Student: The target is the damage-inducible protein DinB from Sphingobacteriaceae.

Target sequence: MHLLTPGLNLFDMIAELIRYSQTADQKIIEIFDQSDKQMPEAEKVFSHVLNAQHIWMKRIIYEHTSYFAWQIHDRKLFERIHLENFLLIVKIFKEVNPEENIMYQNSLGLKYTCKVSDIFVHVVNHSTYHRGQIATLFKSAGIMPPVTDYIILKREGLI

Starting minibinder sequence: QKLSDDDDNERRLNRFYRALRRIISDRFSLDNDKVVDLLLKVFDAFERLRSGDSGSNSERDFKILIKYLRELFKAAGGKPSDEEDLIDSLASN

Backbone model:
């Protein structure tokens, strides 16, 4: 029981954030699957969420990326790409030391070093930021956005 | 316009994604080492199907994938339910 241990450890916190992000993203995908409404800006922003998940994971393992950051995907592909991203995230989370630093280059060729645990936090935060934009875009299309508040999903036992 | 082996494989992959989505959404825990190990075996089997087997050994590769998917479902605390029937439907192709 965590109450008998000094604080939550980093591994447990990141695992919960990964599960949260997967669950919250899935609720967005369900809206896209259930609606016939044209929402090209929402699709563009969610495609970016998926692309960023993919790109950051590929950076950790030094593999070529399959998507550009703002590449647009048809909504019919969202579930597949998201599930593939989740599988890769879980594999890296279990196999790579979170304290390890990796090197990457941005599109301008500038080199950066980044800790793997920070990358997981970034990907979760990045998805959360853009889900806020998507919720507004859903409202503008007359669609009720799903509830994706971390504490509500946790309280309901969904994470 | 002929329905090809590619169309049949796409339908099977879509059913696989649906089954896996339900298992992960309802019963997954990253803290359970057995569940995580099985998820990674599902991932490896899936990647082999996608990358190296355009239509020649897809039936055998799907059988391996279904085996690990069933083990994942059971390890994740699955009960006889619509999810198990969905996995069985995928296997019966």
């Amino acid at each position: 029981m965590h109450l008998l241990t000094p604080g939550l450890n980093l591994f447990d916190m990141i695992a919960e954030l990964i599960r949260y992000s997967q669950t919250a993203d899935q609720k967005i995908i369900e809206i896209f699957d259930q609606s016939d409404k044209q929402m090209p800006e929402a699709e563009k922003v969610f495609s970016h969420v998926l692309n960023a998940q993919h790109i950051w994971m590929k950076r950790i393992i030094y593999e070529h990326t399959s998507y550009f950051a703002w590449q647009i995907h048809d909504r019919k592909l969202f579930e597949r790409i998201h599930l593939e991203n989740f599988l890769l995230i879980v594999k890296i989370f279990k196999e790579v030391n979170p304290e390890e630093n990796i090197m990457y280059q941005n599109s301008l060729g500038l080199k950066y070093t980044c800790k793997v645990s920070d990358i997981f936090v970034h990907v979760v935060n990045h998805s959360t930021y853009h889900r806020g934009q998507i919720a507004t875009l859903f409202k503008s299309a007359g669609i009720m956005p799903p509830v994706t508040d971390y504490i509500i999903l946790k309280r309901e036992g969904l994470i | 316009q002929k329905l090809s082996d590619d169309d049949d494989n796409e339908r099977r992959l879509n059913r696989f994604y649906r089954a896996l989505r339900r298992i992960i959404s309802d019963r997954f825990s990253l803290d359970n080492d057995k569940v995580v190990d099985l998820l990674l075996k599902v991932f490896d089997a899936f990647e082999r199907l996608r990358s190296g087997d355009s239509g020649s050994n897809s039936e055998r590769d799907f059988k391996i994938l279904i085996k690990y998917l069933r083990e994942l479902f059971k390890a994740a605390g699955g009960k006889p339910s619509d999810e198990e029937d969905l996995i069985d439907s995928l296997a019966s192709n």

Tutor: The structures and binding outcomes we discuss are all computed, not measured.

Student: Would F43L in the binder be predicted to mature affinity?

Tutor: No, it erodes predicted affinity. The binder's F43, on helix 2, rests against the target's L87, L88 and K91. With leucine there, the complex cannot be modelled reliably. Leucine is still hydrophobic, so the patch may favor a flat ring.

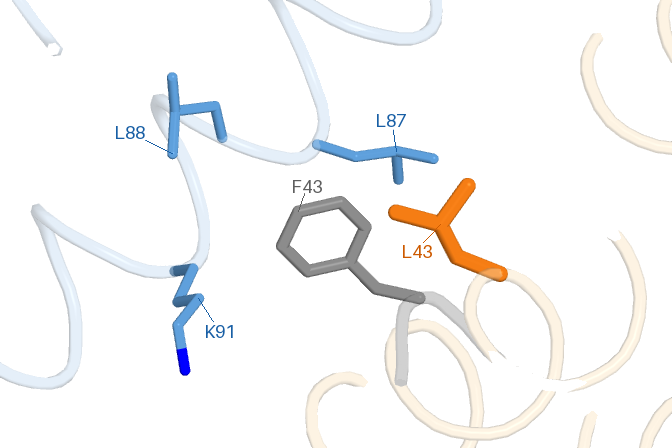
F43L beside the target's L87, L88 and K91, with the old side chain gray, the new one orange and target residues blue. Each close-up shows one of several predicted models, with close polar atoms joined by dashes; the discussion ignores those that don't recur across predictions.

Student: Would D31T tighten or loosen the predicted grip?

Tutor: Neither, likely. The binder's D31 sits in the loop between helices 1 and 2, close to the target's similarly negative D12. Threonine removes that pairing and only grazes D12, while the binder's F43 loses touch with the target's K91. Any repulsion relieved seems minor, and we keep the starting design.

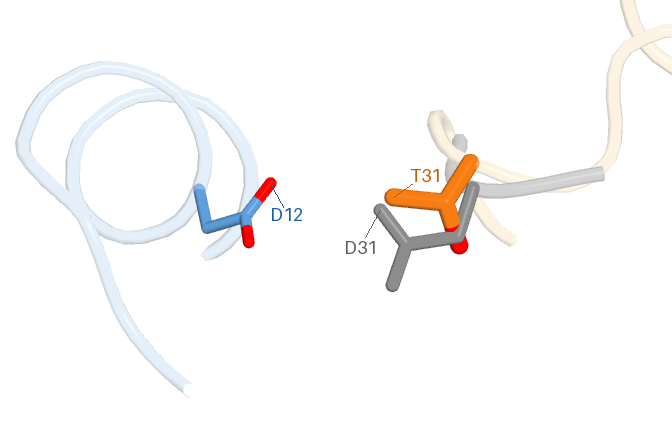
D31T near the target's D12.

Student: Up, down or flat: predicted binding after I24V/F28E/L40A?

Tutor: Flat. On helix 1, valine keeps I24's contact with the target's F86 but loses the backbone hydrogen bond to its R19. The loop's F28 also meets F86, whereas glutamate finds no lasting partner. On helix 2, alanine gives up L40's contacts with the target's V90 and K91. The binder settles differently, and a new salt bridge from its D7 to the target's K76 may help compensate.

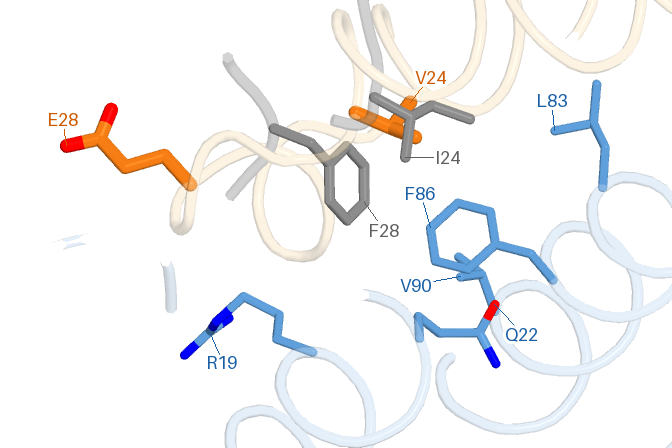
I24V and F28E with the target's R19, Q22, L83, F86 and V90.

Student: Does Y17G/R21H/I24F reduce the binder's modelled hold?

Tutor: Yes, the predicted hold is greatly reduced, and no dependable arrangement emerges. Along helix 1, Y17 lies across the target's R80, L83 and E84, hydrogen bonding to E84; R21 meets its Q26 and E79; and I24 meets its F86. Glycine removes the ring and tends to destabilize helices, histidine shortens the reach, and phenylalanine adds bulk. Any of these could be responsible.

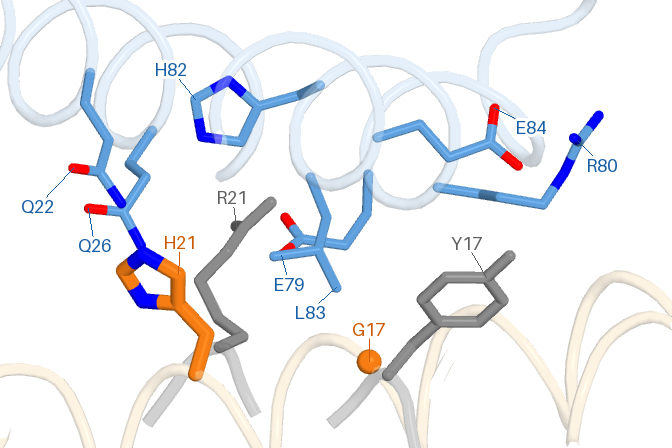
R21H and Y17G with the target's Q22, Q26, E79, R80, H82, L83 and E84.

Student: Describe the change in predicted affinity from E10D/Y17E/L20K.

Tutor: Predicted affinity falls sharply, leaving the binder's placement uncertain. E10D shortens the helix 1 acid that pairs with the target's R80. Y17E swaps a ring for a negative charge near the target's E79 and E84, and L20K puts a charge where leucine meets its L83 and L87. Charging that hydrophobic surface is a plausible cause, though the effects are not separated.

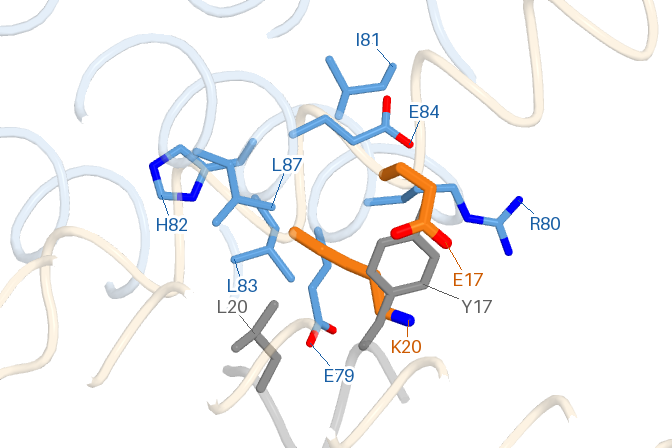
Y17E and L20K, overlaid on the earlier pose, with the target's E79, R80, L83, E84 and L87.

Student: Would L20E count as affinity-maturing in the predictions?

Tutor: No, it erodes predicted affinity severely, with no trustworthy complex. This time the substitution stands alone. The binder's L20 nestles against the target's L83 and L87, where a carboxylate would probably shed water without gaining a polar partner.

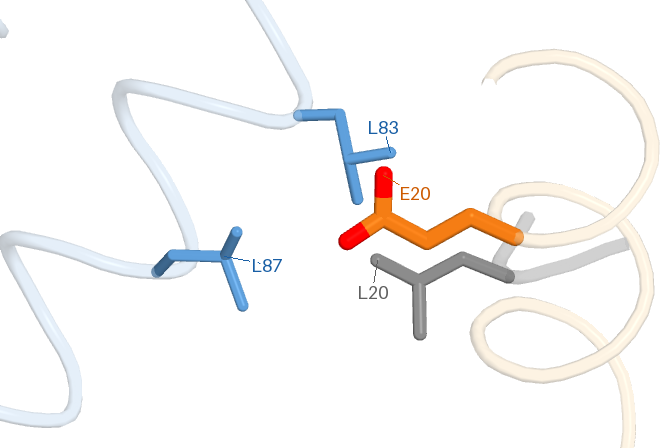
L20E, overlaid on the earlier pose, with the target's L83 and L87.

Student: Would Y17F/I24L/F43H tighten or loosen the modelled grip?

Tutor: Loosen it, and the predicted placement becomes unreliable. Y17F removes the hydroxyl that can bond to the target's E84, I24L moves a branch point beside its F86, and F43H sets a more polar ring by its L87, L88 and K91. With no dependable new contacts to compare, the blame cannot be assigned.

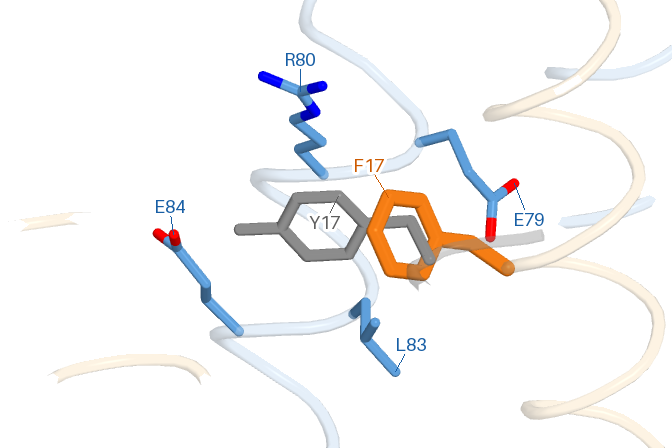
Y17F with the target's E79, R80, L83 and E84.

Student: Is predicted binding up, down or flat after L40F/D44R?

Tutor: Flat. Phenylalanine at 40 touches the target's L87 and K91 instead of V90 and K91. Further along helix 2, D44 only brushes K91, while arginine forms a salt bridge with the target's E84. The binder repositions and gains other polar links, but its F28 leaves the target's F86 and its Y17 loses the bond to E84. Gains and losses seem to cancel, so the starting design stays.

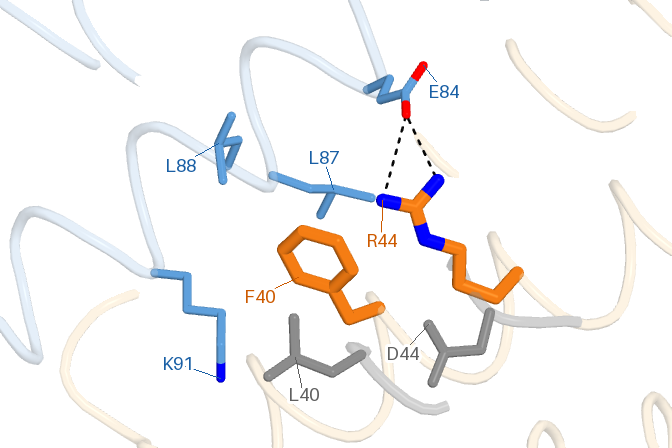
L40F and D44R, with the old binder overlaid on the new pose, beside the target's E84, L87, L88 and K91.

Student: Does L40V/F46V weaken the predicted hold?

Tutor: No, the predicted hold becomes firmer. Valine at 40 meets the target's K91 and K94 rather than V90 and K91. F46, also on helix 2, only skims the target's E84, and its replacement makes no regular contact. The binder's D37 gains a salt bridge to the target's K94, its L39 reaches F86 and its F28 reaches R19, though its L20 leaves L83. Smaller side chains may let the helix seat better, but neither substitution can take sole credit. This mutant becomes the best design so far.

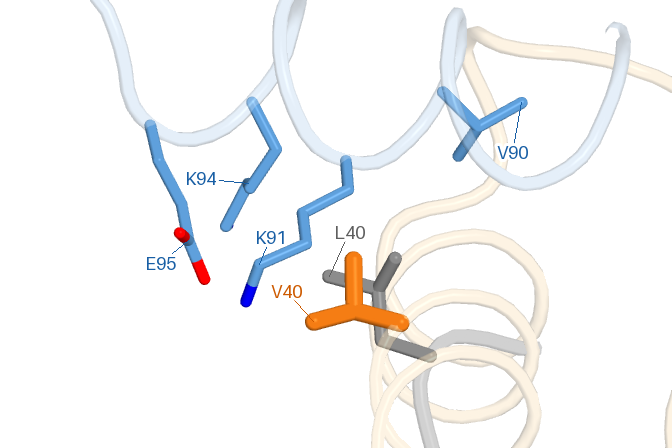
L40V with the target's V90, K91, K94 and E95.

Student: How does predicted affinity change when V42T is added?

Tutor: Predicted affinity rises. Threonine has nearly valine's shape, with a hydroxyl replacing a methyl, and both touch the target's L87 from helix 2. The binder's L30 loses contact with the target's V90, so the contacts don't explain the gain. V42T is carried forward with L40V/F46V.

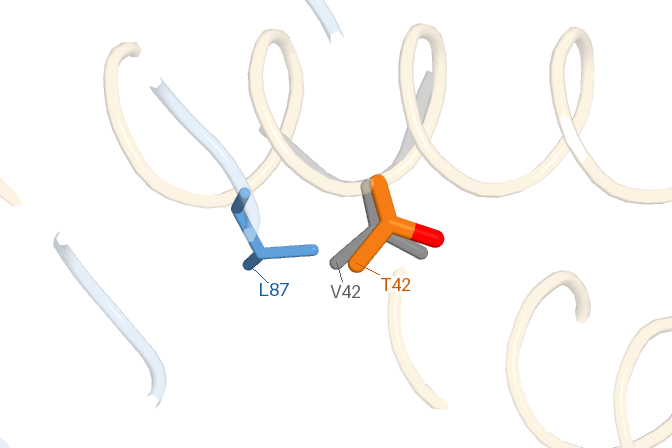
V42T beside the target's L87.

Student: Would E10K/Y17F/L39I be expected to mature affinity?

Tutor: No, it erodes predicted affinity heavily. Lysine at 10 loses the salt bridge to the target's R80, as expected from reversing the charge. Isoleucine at 39, on helix 2, keeps the target's L87 and V90 but loses F86. Phenylalanine at 17 retains tyrosine's contacts with the target's R80, L83, E84 and L87, so suspicion falls more on the other substitutions.

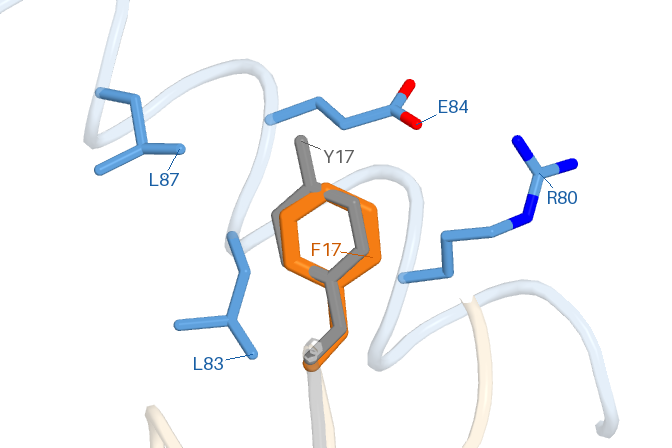
Y17F with the target's R80, L83, E84 and L87.

Student: Would R27Q/D44R tighten or loosen the predicted grip?

Tutor: Loosen it considerably in the model. R27, on helix 1, only fringes the target's R19 and G157, and glutamine makes no lasting contact. In the best design so far, D44 forms a salt bridge with the target's K91, and arginine loses it without finding another partner. That may be why D44R is tolerated in the earlier mutant, where there is no such bridge to lose, although R27Q could also contribute.

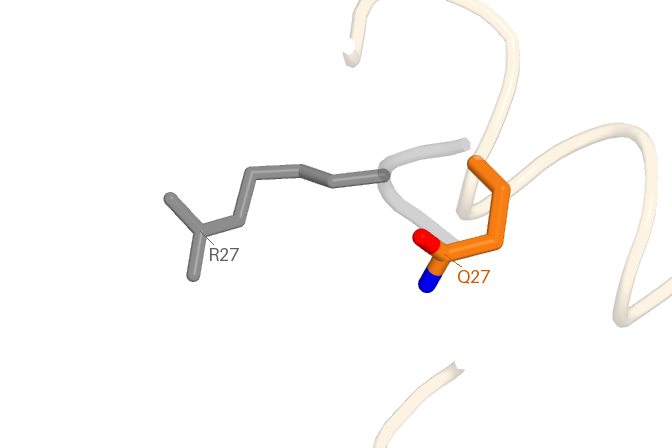
R27Q, with the old binder overlaid on the new pose and no target residue near enough to draw.

Student: Up, down or flat: modelled binding after R12Y/Y17F/F43H?

Tutor: Up. Position 12, on helix 1, has no consistent target contact before or after. F17 still covers the target's R80, L83, E84 and L87, and H43 keeps phenylalanine's contacts with its L87, L88 and K91. The binder's L13 gains contact with the target's R80, and its L30 regains V90, which may account for the improvement. Y17F and F43H also appear together in a losing mutant, so the surrounding sequence seems to matter. All three substitutions join the best design so far.

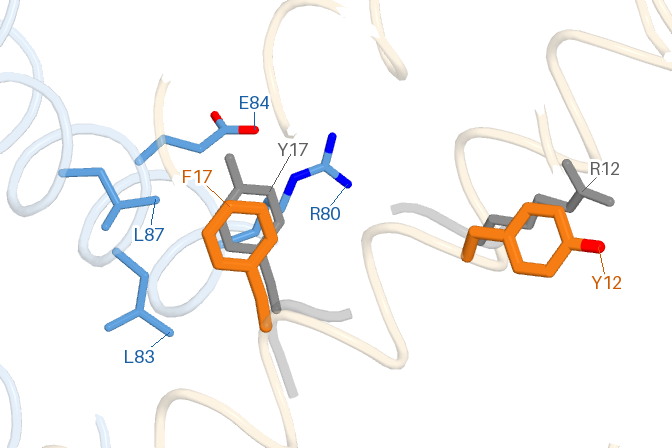
Y17F and R12Y with the target's R80, L83, E84 and L87.

Student: Does L13A/N14D/F17V reduce the expected hold?

Tutor: Yes, the predicted hold is much reduced. These helix 1 residues all meet the target's R80. Alanine loses L13's contact, while aspartate turns N14's hydrogen bond into a salt bridge. Valine at 17 touches the target's E79, R80 and L83 but no longer E84 or L87, and the binder's R21 loses its bridge to the target's E30. The new charge pair apparently cannot make up for the losses.

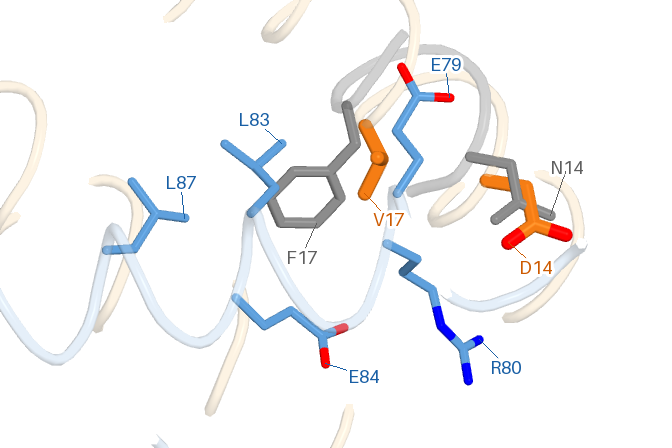
F17V and N14D with the target's E79, R80, L83, E84 and L87.

Student: What happens to predicted affinity with L13A/N14D/I24F?

Tutor: Predicted affinity falls steeply, with no reliable placement. The ring at 17 stays, but the binder's contacts with the target's R80 are altered again, and a bulkier residue replaces I24 against its F86. Crowding is possible, as both I24F mutants fare badly, but so do both carrying L13A/N14D.

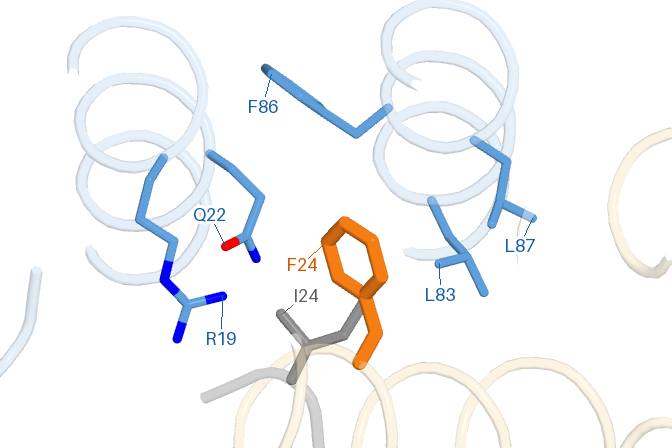
I24F with the target's R19, Q22, L83, F86 and L87.

Student: Would the predictions class E10V/D37N/T42E as affinity-maturing?

Tutor: No, it erodes predicted affinity badly, and the complex is left uncertain. E10V and D37N remove the charges that pair with the target's R80 and K94, at opposite ends of the interface. T42E brings a carboxylate beside the target's hydrophobic L87. Each is a plausible liability.

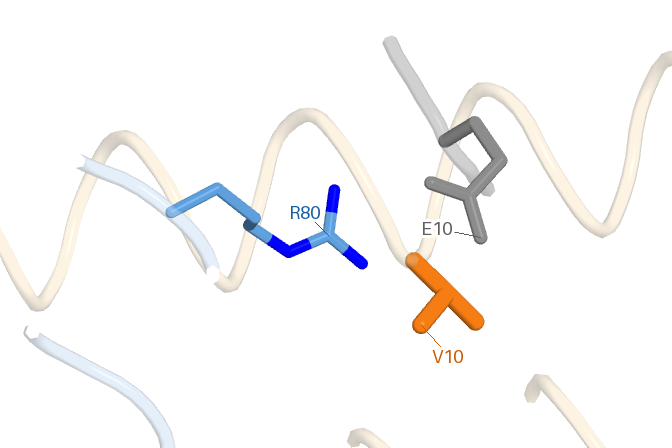
E10V, overlaid on the earlier pose, near the target's R80.

Student: Would F17W/R21S/I24E tighten or loosen the computed grip?

Tutor: Loosen it, by the prediction. Tryptophan hydrogen bonds to the target's H82 and reaches its Q22, E79 and F86, but leaves R80, E84 and L87. Serine at 21 bonds to the target's Q22 but gives up arginine's salt bridges to its E30 and E79. Glutamate at 24 trades the target's F86 for L158, and the binder's N14 loses its bond to R80. The new contacts seem to be worth less than those they replace.

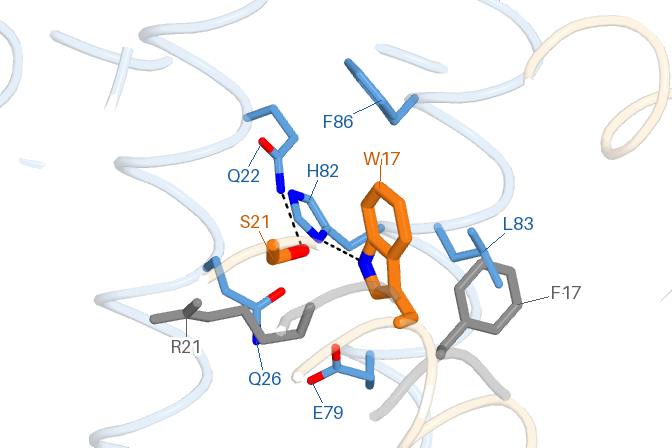
F17W and R21S, with the old binder overlaid on the new pose, beside the target's Q22, Q26, E79, H82, L83 and F86.

Student: Which design is best overall?

Tutor: The one carrying R12Y/Y17F/L40V/V42T/F43H/F46V. Its interface is modelled with confidence, and it is predicted to bind far better than the start.

Final sequence: QKLSDDDDNERYLNRFFRALRRIISDRFSLDNDKVVDLLVKTHDAVERLRSGDSGSNSERDFKILIKYLRELFKAAGGKPSDEEDLIDSLASN

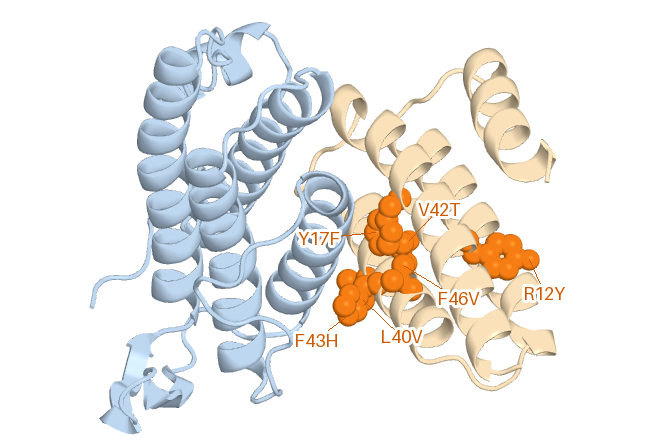
The final complex, with the target pale blue, the binder pale orange and the side chains that differ from the start as orange spheres.

Student: What does this target want from a binder?

Tutor: The predictions favor covering the target's hydrophobic stretch of L83, F86, L87 and V90. The binder does this with a phenylalanine or tyrosine ring at 17, aliphatic residues at 20, 24, 30 and 39, and a small threonine at 42. Beside them, a ring at 43 meets the target's L88 and K91, and the smaller valines at 40 and 46 are favored as a pair.

Around that core, the predictions favor matching charges. The binder's E10 pairs with the target's R80, supported by the binder's L13 and N14. The binder's D37 and D44 pair with the target's K94 and K91, and its R21 with the target's E30 and E79.

The clearest things to avoid, each tested alone, are glutamate at 20 and leucine at 43. Combined substitutions also argue, less directly, against losing the ring at 17, adding bulk at 24, placing a charge at 42 or breaking those salt bridges.